Q: The target is a DUF2922 domain-containing protein from Tepidibacter, possibly just one domain of it: MEKRLDMKFVKSDGKKVTVKVHSLKDDVDDSAIDALMDYIVSKNLFKFSGESIVKKESAEIVTTQTENVHIN

The starting binder is a nanobody, numbered sequentially along its chain: EVQLVESGGGLVQAGGSLRLSCAASGSTAPRFDRRWYRQAPGKQRELVASILILGVTNYVDSVKGRFTISRDNAENTLYLQMNSLKPEDTAVYYCWDKLRPNSPIDYWGQGTQVTVSS

The predicted pose of the binder on its target:
Amino acid sequence: MEKRLDMKFVKSDGKKVTVKVHSLKDDVDDSAIDALMDYIVSKNLFKFSGESIVKKESAEIVTTQTENVHIN
Amino acid sequence: EVQLVESGGGLVQAGGSLRLSCAASGSTAPRFDRRWYRQAPGKQRELVASILILGVTNYVDSVKGRFTISRDNAENTLYLQMNSLKPEDTAVYYCWDKLRPNSPIDYWGQGTQVTVSS
């Protein structure tokens, strides 16, 4: 299984942006994700077309499974 | 105390590649925020790239697609792979490290010179 973390934020213009983390470890808990999102907001590390991230909105873990089908 | 030592700088022709390394000693704890900065003569030090504890990366626009920040947690080493180098990438490159998100203490390396000739 592959896991991706999608963290959604609100920018200074009111529009939303998603920051993605690929190949997420299996045992990352919600509090670690929440703390990371707070850090991203507080440090203003990301700029999107000149707009800053001003608050966190939501986070999702997207899990993808691939199942092999036997063929001859 | 954490000590940061950069290496891998040097002189390279435009279009070439270099890989910078930053070895951290003094603590084996996972790093919360690790960065590369650079400072060209007469300019302010600027953020080049960062990697956060869960693997979130960020780059200044001028290096996107050309530079890759990465780390080896087992060796406690931060890397910057620099491809398609341009003369404007000429600068002293510094690694930077914050062990904990709420700590007032951050650590700087001494810097390594990167010179890109035309």
């Amino acid at each position: 299984m592959e896991k991706r973390l999608d963290m959604k934020f609100v920018k200074s213009d009111g529009k939303k942006v998603t920051v993605k983390v690929h190949s997420l470890k299996d045992d990352v808990d919600d509090s670690a994700i929440d703390a990371l999102m707070d850090y991203i907001v507080s440090k203003n590390l990301f700029k999107f077309s000149g707009e800053s991230i001003v608050k966190k909105e939501s986070a999702e873990i997207v899990t993808t499974q691939t199942e092999n089908v036997h063929i001859n | 105390e954490v000590q940061l030592v950069e290496s891998g700088g040097g002189l390279v022709q435009a279009g070439g590649s270099l890989r910078l390394s930053c070895a951290a000693s003094g603590s084996t704890a996972p790093r919360f925020d690790r960065r590369w900065y650079r400072q060209a003569p007469g300019k302010q030090r600027e953020l080049v790239a960062s990697i956060l504890i869960l693997g979130v990366t960020n780059y200044v626009d001028s290096v996107k697609g050309r530079f890759t920040i990465s780390r080896d947690n087992a060796e406690n080493t931060l890397y910057l792979q620099m491809n398609s180098l341009k003369p404007e990438d000429t600068a002293v490159y510094y690694c930077w490290d914050k062990l904990r998100p709420n700590s007032p203490i951050d650590y700087w390396g001494q810097g390594t010179q990167v010179t890109v000739s035309s």

What is the site like?

A: It is largely hydrophobic, with target Leu36, Tyr39, Ile40 and Lys43 in helix, Met7 and Val21 on strands, and Leu45 through Phe48 in a loop. The starting nanobody has no reliable pose. Every structure and binding effect here is computed rather than measured.

Q: What happens to affinity when Pro30Arg is introduced into CDR1?

A: Predicted affinity holds steady. Neither version settles into a pose, and the starting design remains the current lead.

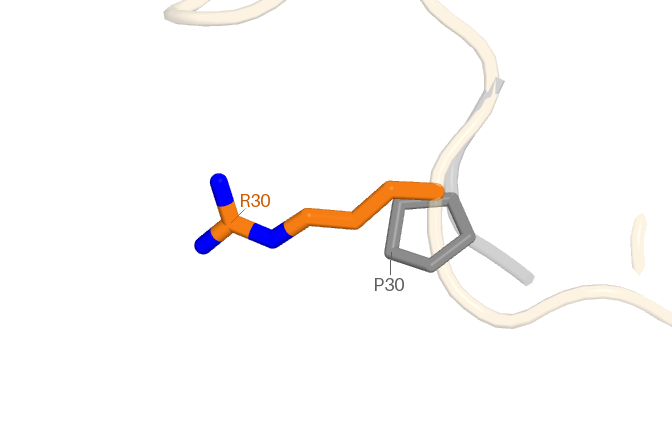
Pro30Arg, with no target residue near enough to draw; close-ups show old side chains in gray, new ones in orange and target residues in blue. Here and below, any dashes link polar atoms that lie close in one sampled model; the description keeps to bonds found in a majority of the models.

Q: Which binds more tightly, the CDR2 variant Leu52Ile/Thr57Ser or the current lead?

A: The current lead, by prediction. Both mutations are conservative, but without a dependable pose neither can be singled out.

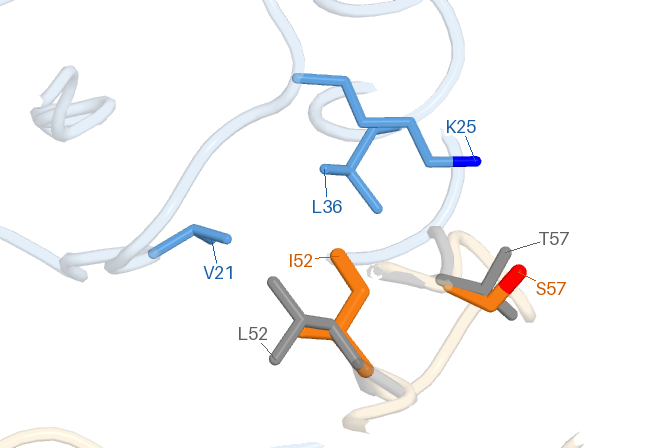
Leu52Ile/Thr57Ser, with the old binder laid onto the new pose, near target Val21, Lys25 and Leu36.

Q: Is Phe32Tyr/Leu54Asn, spanning CDR1 and CDR2, beneficial?

A: No, it is predicted to be detrimental. Both positions become more polar, which might suit a hydrophobic site poorly, but the pose remains uncertain.

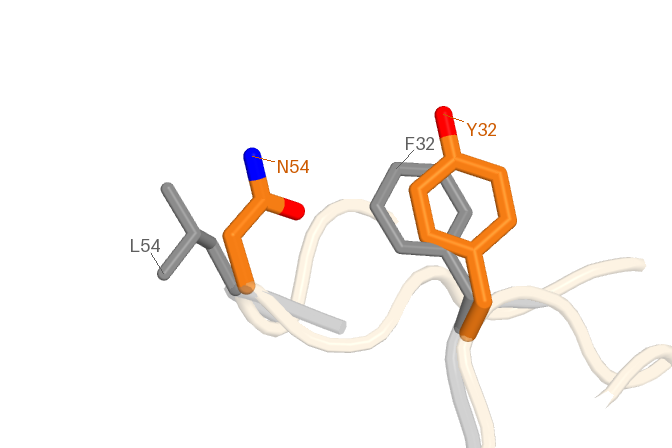
Phe32Tyr/Leu54Asn, with the old binder laid onto the new pose and no target residue close enough to show.

Q: What is the expected outcome of Val56Met/Pro101Gly, in CDR2 and CDR3?

A: Probably diminished binding. Methionine is longer than valine and glycine can loosen a loop, but no trustworthy contacts explain the result.

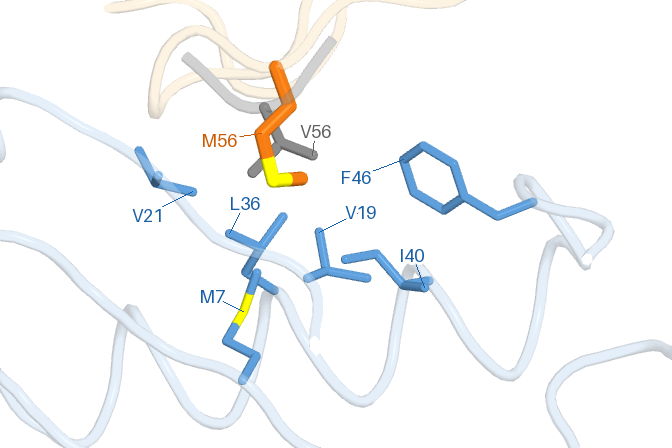
Val56Met near target Met7, Val19, Val21, Leu36, Ile40 and Phe46.

Q: Does Leu52Tyr improve binding, or is it a liability?

A: It's a predicted liability. The bulkier aromatic side chain brings no convincing pose.

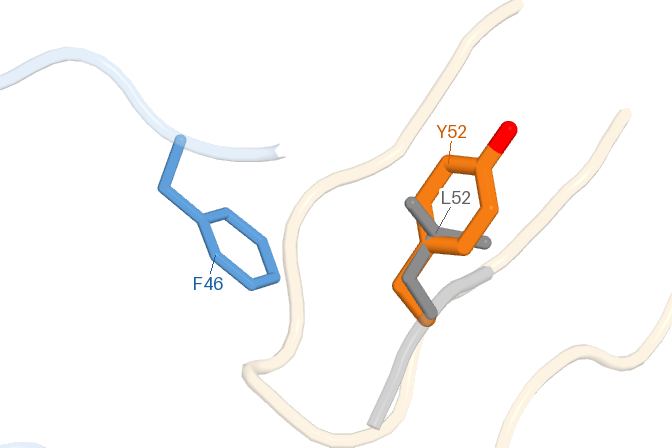
Leu52Tyr near target Phe46, with the old binder laid onto the new pose.

Q: How does Leu52Ile alone stack up against the current lead?

A: Behind it in predicted binding, again without a settled pose. Since tyrosine also loses here, leucine's particular shape may matter.

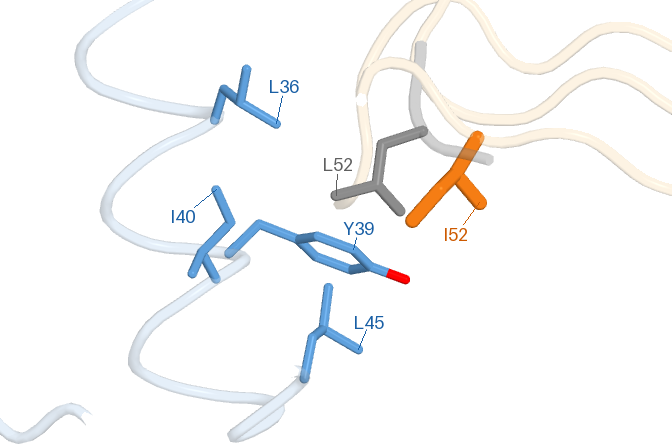
Leu52Ile near target Leu36, Tyr39, Ile40 and Leu45.

Q: What does Gly55Gln in CDR2 do to affinity?

A: Predicted affinity falls. Glycine permits backbone turns that other residues resist, though there is no firm pose to support that explanation.

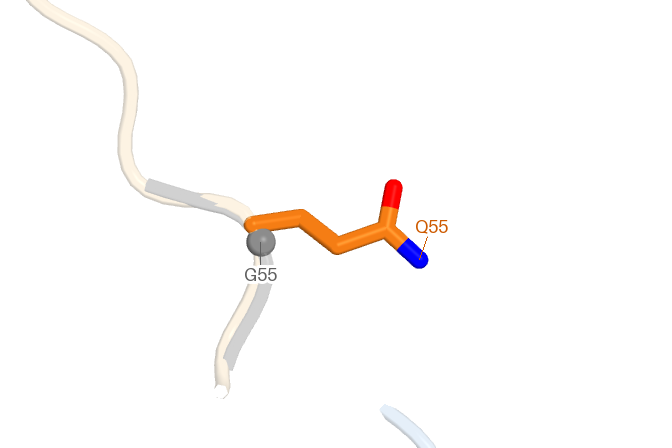
Gly55Gln, with no target residue within drawing range.

Q: Which is the tighter binder, Phe32Trp/Asn58Tyr or the current lead?

A: The variant, by prediction, and a defined pose emerges. Trp32 in CDR1 rests against target Ala35 and Tyr39. Tyr58 in CDR2 lies on target Phe46 and hydrogen-bonds to the backbone of target Lys47. Large aromatics plausibly suit both the helix and the loop, though the credit cannot be divided. This becomes the current lead.

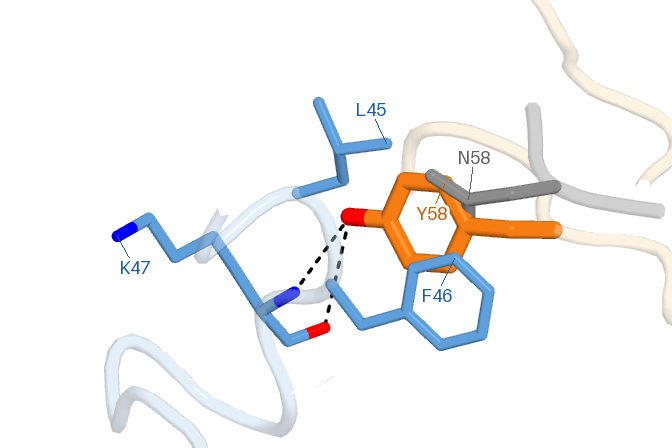
Asn58Tyr near target Leu45, Phe46 and Lys47.

Q: Can Asp33Pro in CDR1 be regarded as beneficial?

A: No, it is predicted to be highly detrimental. Asp33 touches and hydrogen-bonds to target Tyr39, whereas with proline the whole pose becomes uncertain. Losing the carboxylate and constraining the backbone could both contribute.

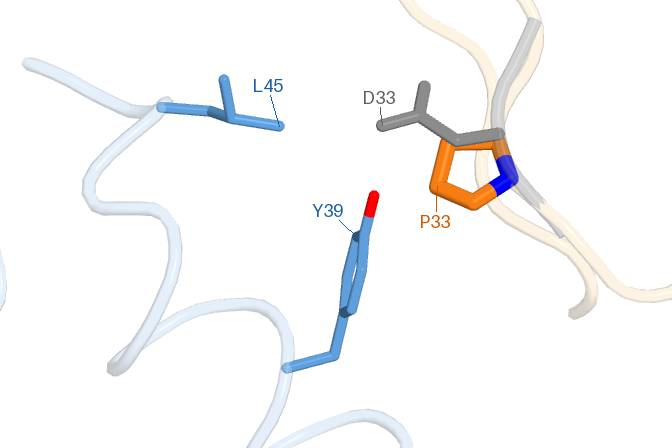
Asp33Pro, laid onto the earlier design's pose, near target Tyr39 and Leu45.

Q: What should we expect from Ser50Val in CDR2?

A: Probably much improved binding. Ser50 only grazes target Phe46, and Val50 makes no consistent contact in this model, while binder Lys98 comes near the like-charged target Lys43. These contacts do not explain the gain. Valine may support the strand or suit its nonpolar surroundings better. It joins the current lead.

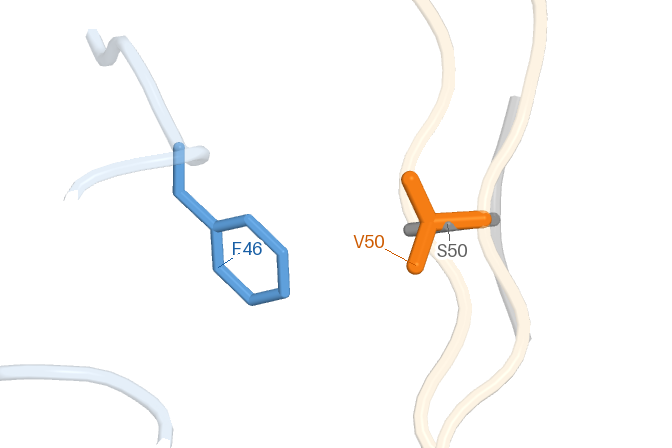
Ser50Val beside target Phe46.

Q: Is Trp96Phe, at the base of CDR3, an improvement or a liability?

A: It improves predicted binding. Neither residue touches the target consistently, but binder Tyr58 gains target Phe48 while binder Trp32 loses target Leu36. The smaller ring may indirectly adjust how the binder sits. Phe96 is carried forward.

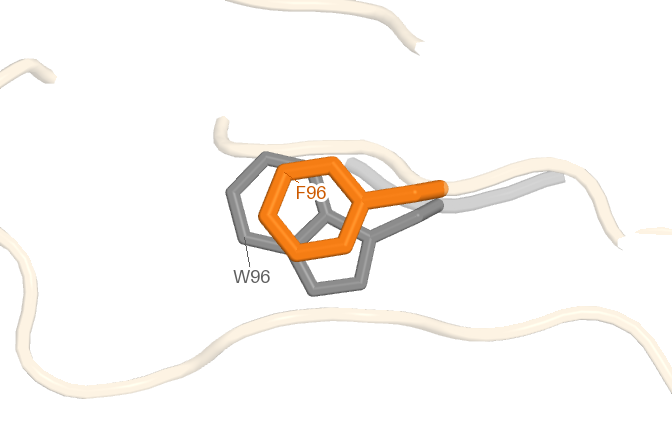
Trp96Phe, with no target residue near enough to appear.

Q: Where does Val56Ile stand against the current lead?

A: Far behind it in predicted binding. Val56 sits against target Val21 and Phe46, and isoleucine also reaches target Met7 and Leu36. Elsewhere, binder Trp32 regains target Leu36 and binder Val50 meets target Leu45, but binder Leu52 loses target Tyr39. The extra bulk may shift an already snug fit, so more contact need not help.

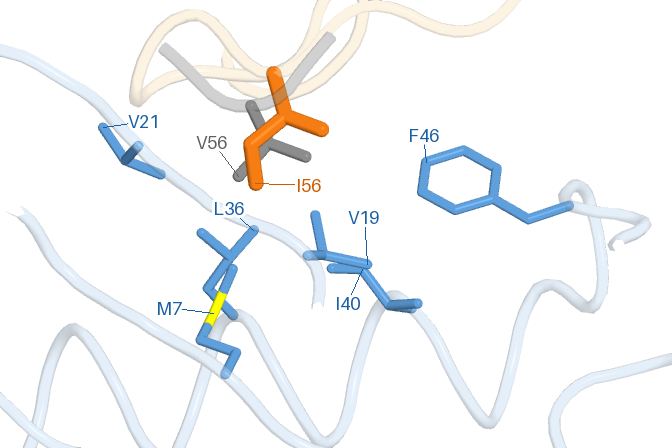
Val56Ile among target Met7, Val19, Val21, Leu36, Ile40 and Phe46.

Q: What happens to affinity with Tyr58Glu/Pro101Ala?

A: Predicted affinity falls steeply. Glu58 still touches target Phe46 and Phe48, but loses both the packing against target Lys47 and the bond to its backbone. Ala101 keeps proline's contact with target Tyr39. A carboxylate seems ill suited to those phenylalanines, although either mutation could contribute.

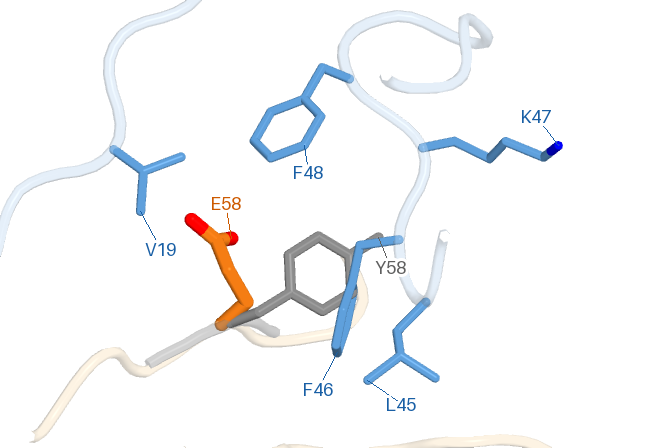
Tyr58Glu near target Val19, Leu45, Phe46, Lys47 and Phe48.

Q: Add Pro30Arg to the current lead, and which version binds more tightly?

A: Neither; the predictions look equivalent. Binder Lys98 now leans on target Lys43, but neither proline nor arginine at position 30 makes lasting contact, which probably explains the tolerance. Pro30 stays.

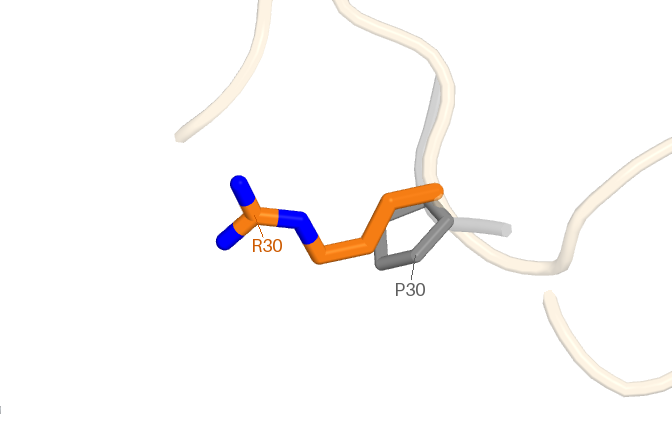
Pro30Arg, again with no target residue close enough to draw.

Q: Is Tyr58Gly beneficial for engaging the target?

A: No, it is severely detrimental in the prediction. Tyrosine's packing along target Phe46, Lys47 and Phe48 shrinks to a faint touch on Phe46, and the hydrogen bond disappears. Binder Leu52 picks up target Phe46, apparently too little to replace the ring.

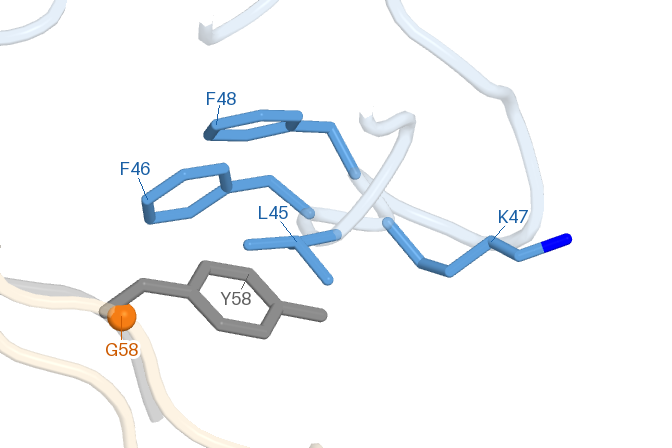
Tyr58Gly near target Leu45, Phe46, Lys47 and Phe48.

Q: What is the likely outcome of Asp33Glu/Lys98Ile?

A: Greatly diminished binding is expected. Glu33 keeps aspartate's packing and hydrogen bond with target Tyr39. Ile98 in CDR3 removes a positive charge near target Lys43, but only brushes that residue and target Tyr39. Binder Arg35 now approaches target Lys43 instead, binder Leu52 loses target Tyr39, and binder Trp32 regains target Leu36. The repulsion may simply have moved, and neither mutation can be blamed alone.

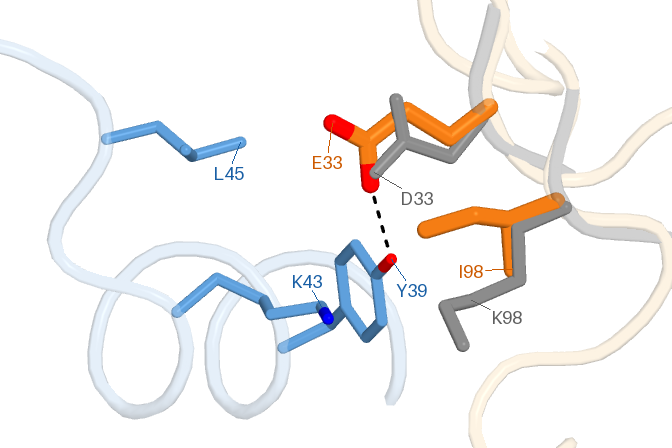
Asp33Glu/Lys98Ile near target Tyr39, Lys43 and Leu45.

Q: Does Arg35Lys in CDR1 help or hurt?

A: It's a major predicted liability. Arg35 lies against target Leu45, which lysine scarcely reaches. The charge is unchanged, so arginine's length and flat guanidinium group probably matter.

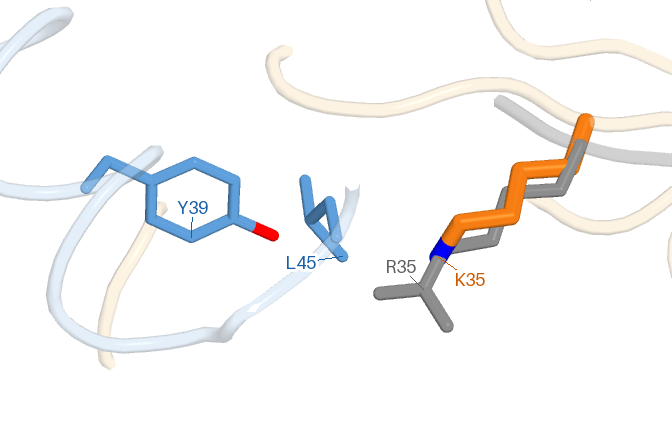
Arg35Lys near target Tyr39 and Leu45.

Q: How does Tyr58Arg compare with the current lead?

A: Its predicted binding is far behind. Arginine keeps the contacts with target Phe46 and Phe48 and the hydrogen bond to the target Lys47 backbone, but no longer packs against that lysine. Alongside the glycine and glutamate variants, this suggests that the neutral aromatic ring matters beyond the hydrogen bond.

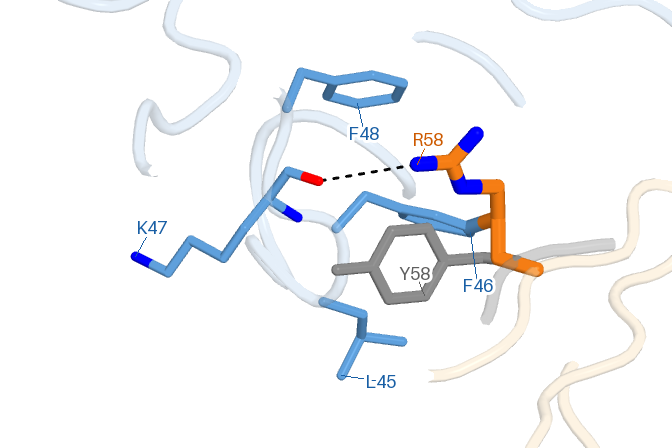
Tyr58Arg near target Leu45, Phe46, Lys47 and Phe48.

Q: Which design comes out best overall?

A: Phe32Trp/Ser50Val/Asn58Tyr/Trp96Phe, which is predicted to bind far better than the start, with moderate confidence in its interface. Its sequence is: EVQLVESGGGLVQAGGSLRLSCAASGSTAPRWDRRWYRQAPGKQRELVAVILILGVTYYVDSVKGRFTISRDNAENTLYLQMNSLKPEDTAVYYCFDKLRPNSPIDYWGQGTQVTVSS

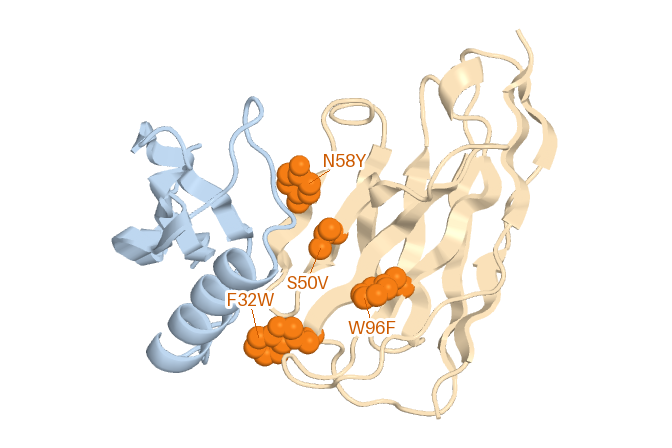
The final complex, with the target in pale blue, the binder in pale orange and side chains that differ from the start as orange spheres.

Q: What does this target want from a binder?

A: The predictions favor a closely fitted, hydrophobic CDR2. Binder Leu52 covers target Leu36, Tyr39 and Ile40, and binder Leu54 meets target Val28, Ile33 and Leu36. Binder Val56 fits against target Val21 and Phe46, and in the final model binder Val50 also rests on that phenylalanine. Binder position 58 favors tyrosine, spanning target Phe46 through Phe48 and bonding to the backbone.

Around target Tyr39, the models place binder Trp32, Pro101 and a hydrogen-bonding Asp33, while target Leu45 favors arginine over lysine at binder position 35. Behind the interface, phenylalanine beats tryptophan at binder position 96, and position 30 accepts proline or arginine.

The predictions disfavor extra bulk at binder position 56, glycine or a charge at 58, proline at 33 and, less certainly without a pose, isoleucine or tyrosine at 52 and glutamine at 55. Binder Lys98 remains near target Lys43, but the only variant removing that charge also changes Asp33 and fares much worse, so any benefit from relieving the repulsion is unproven.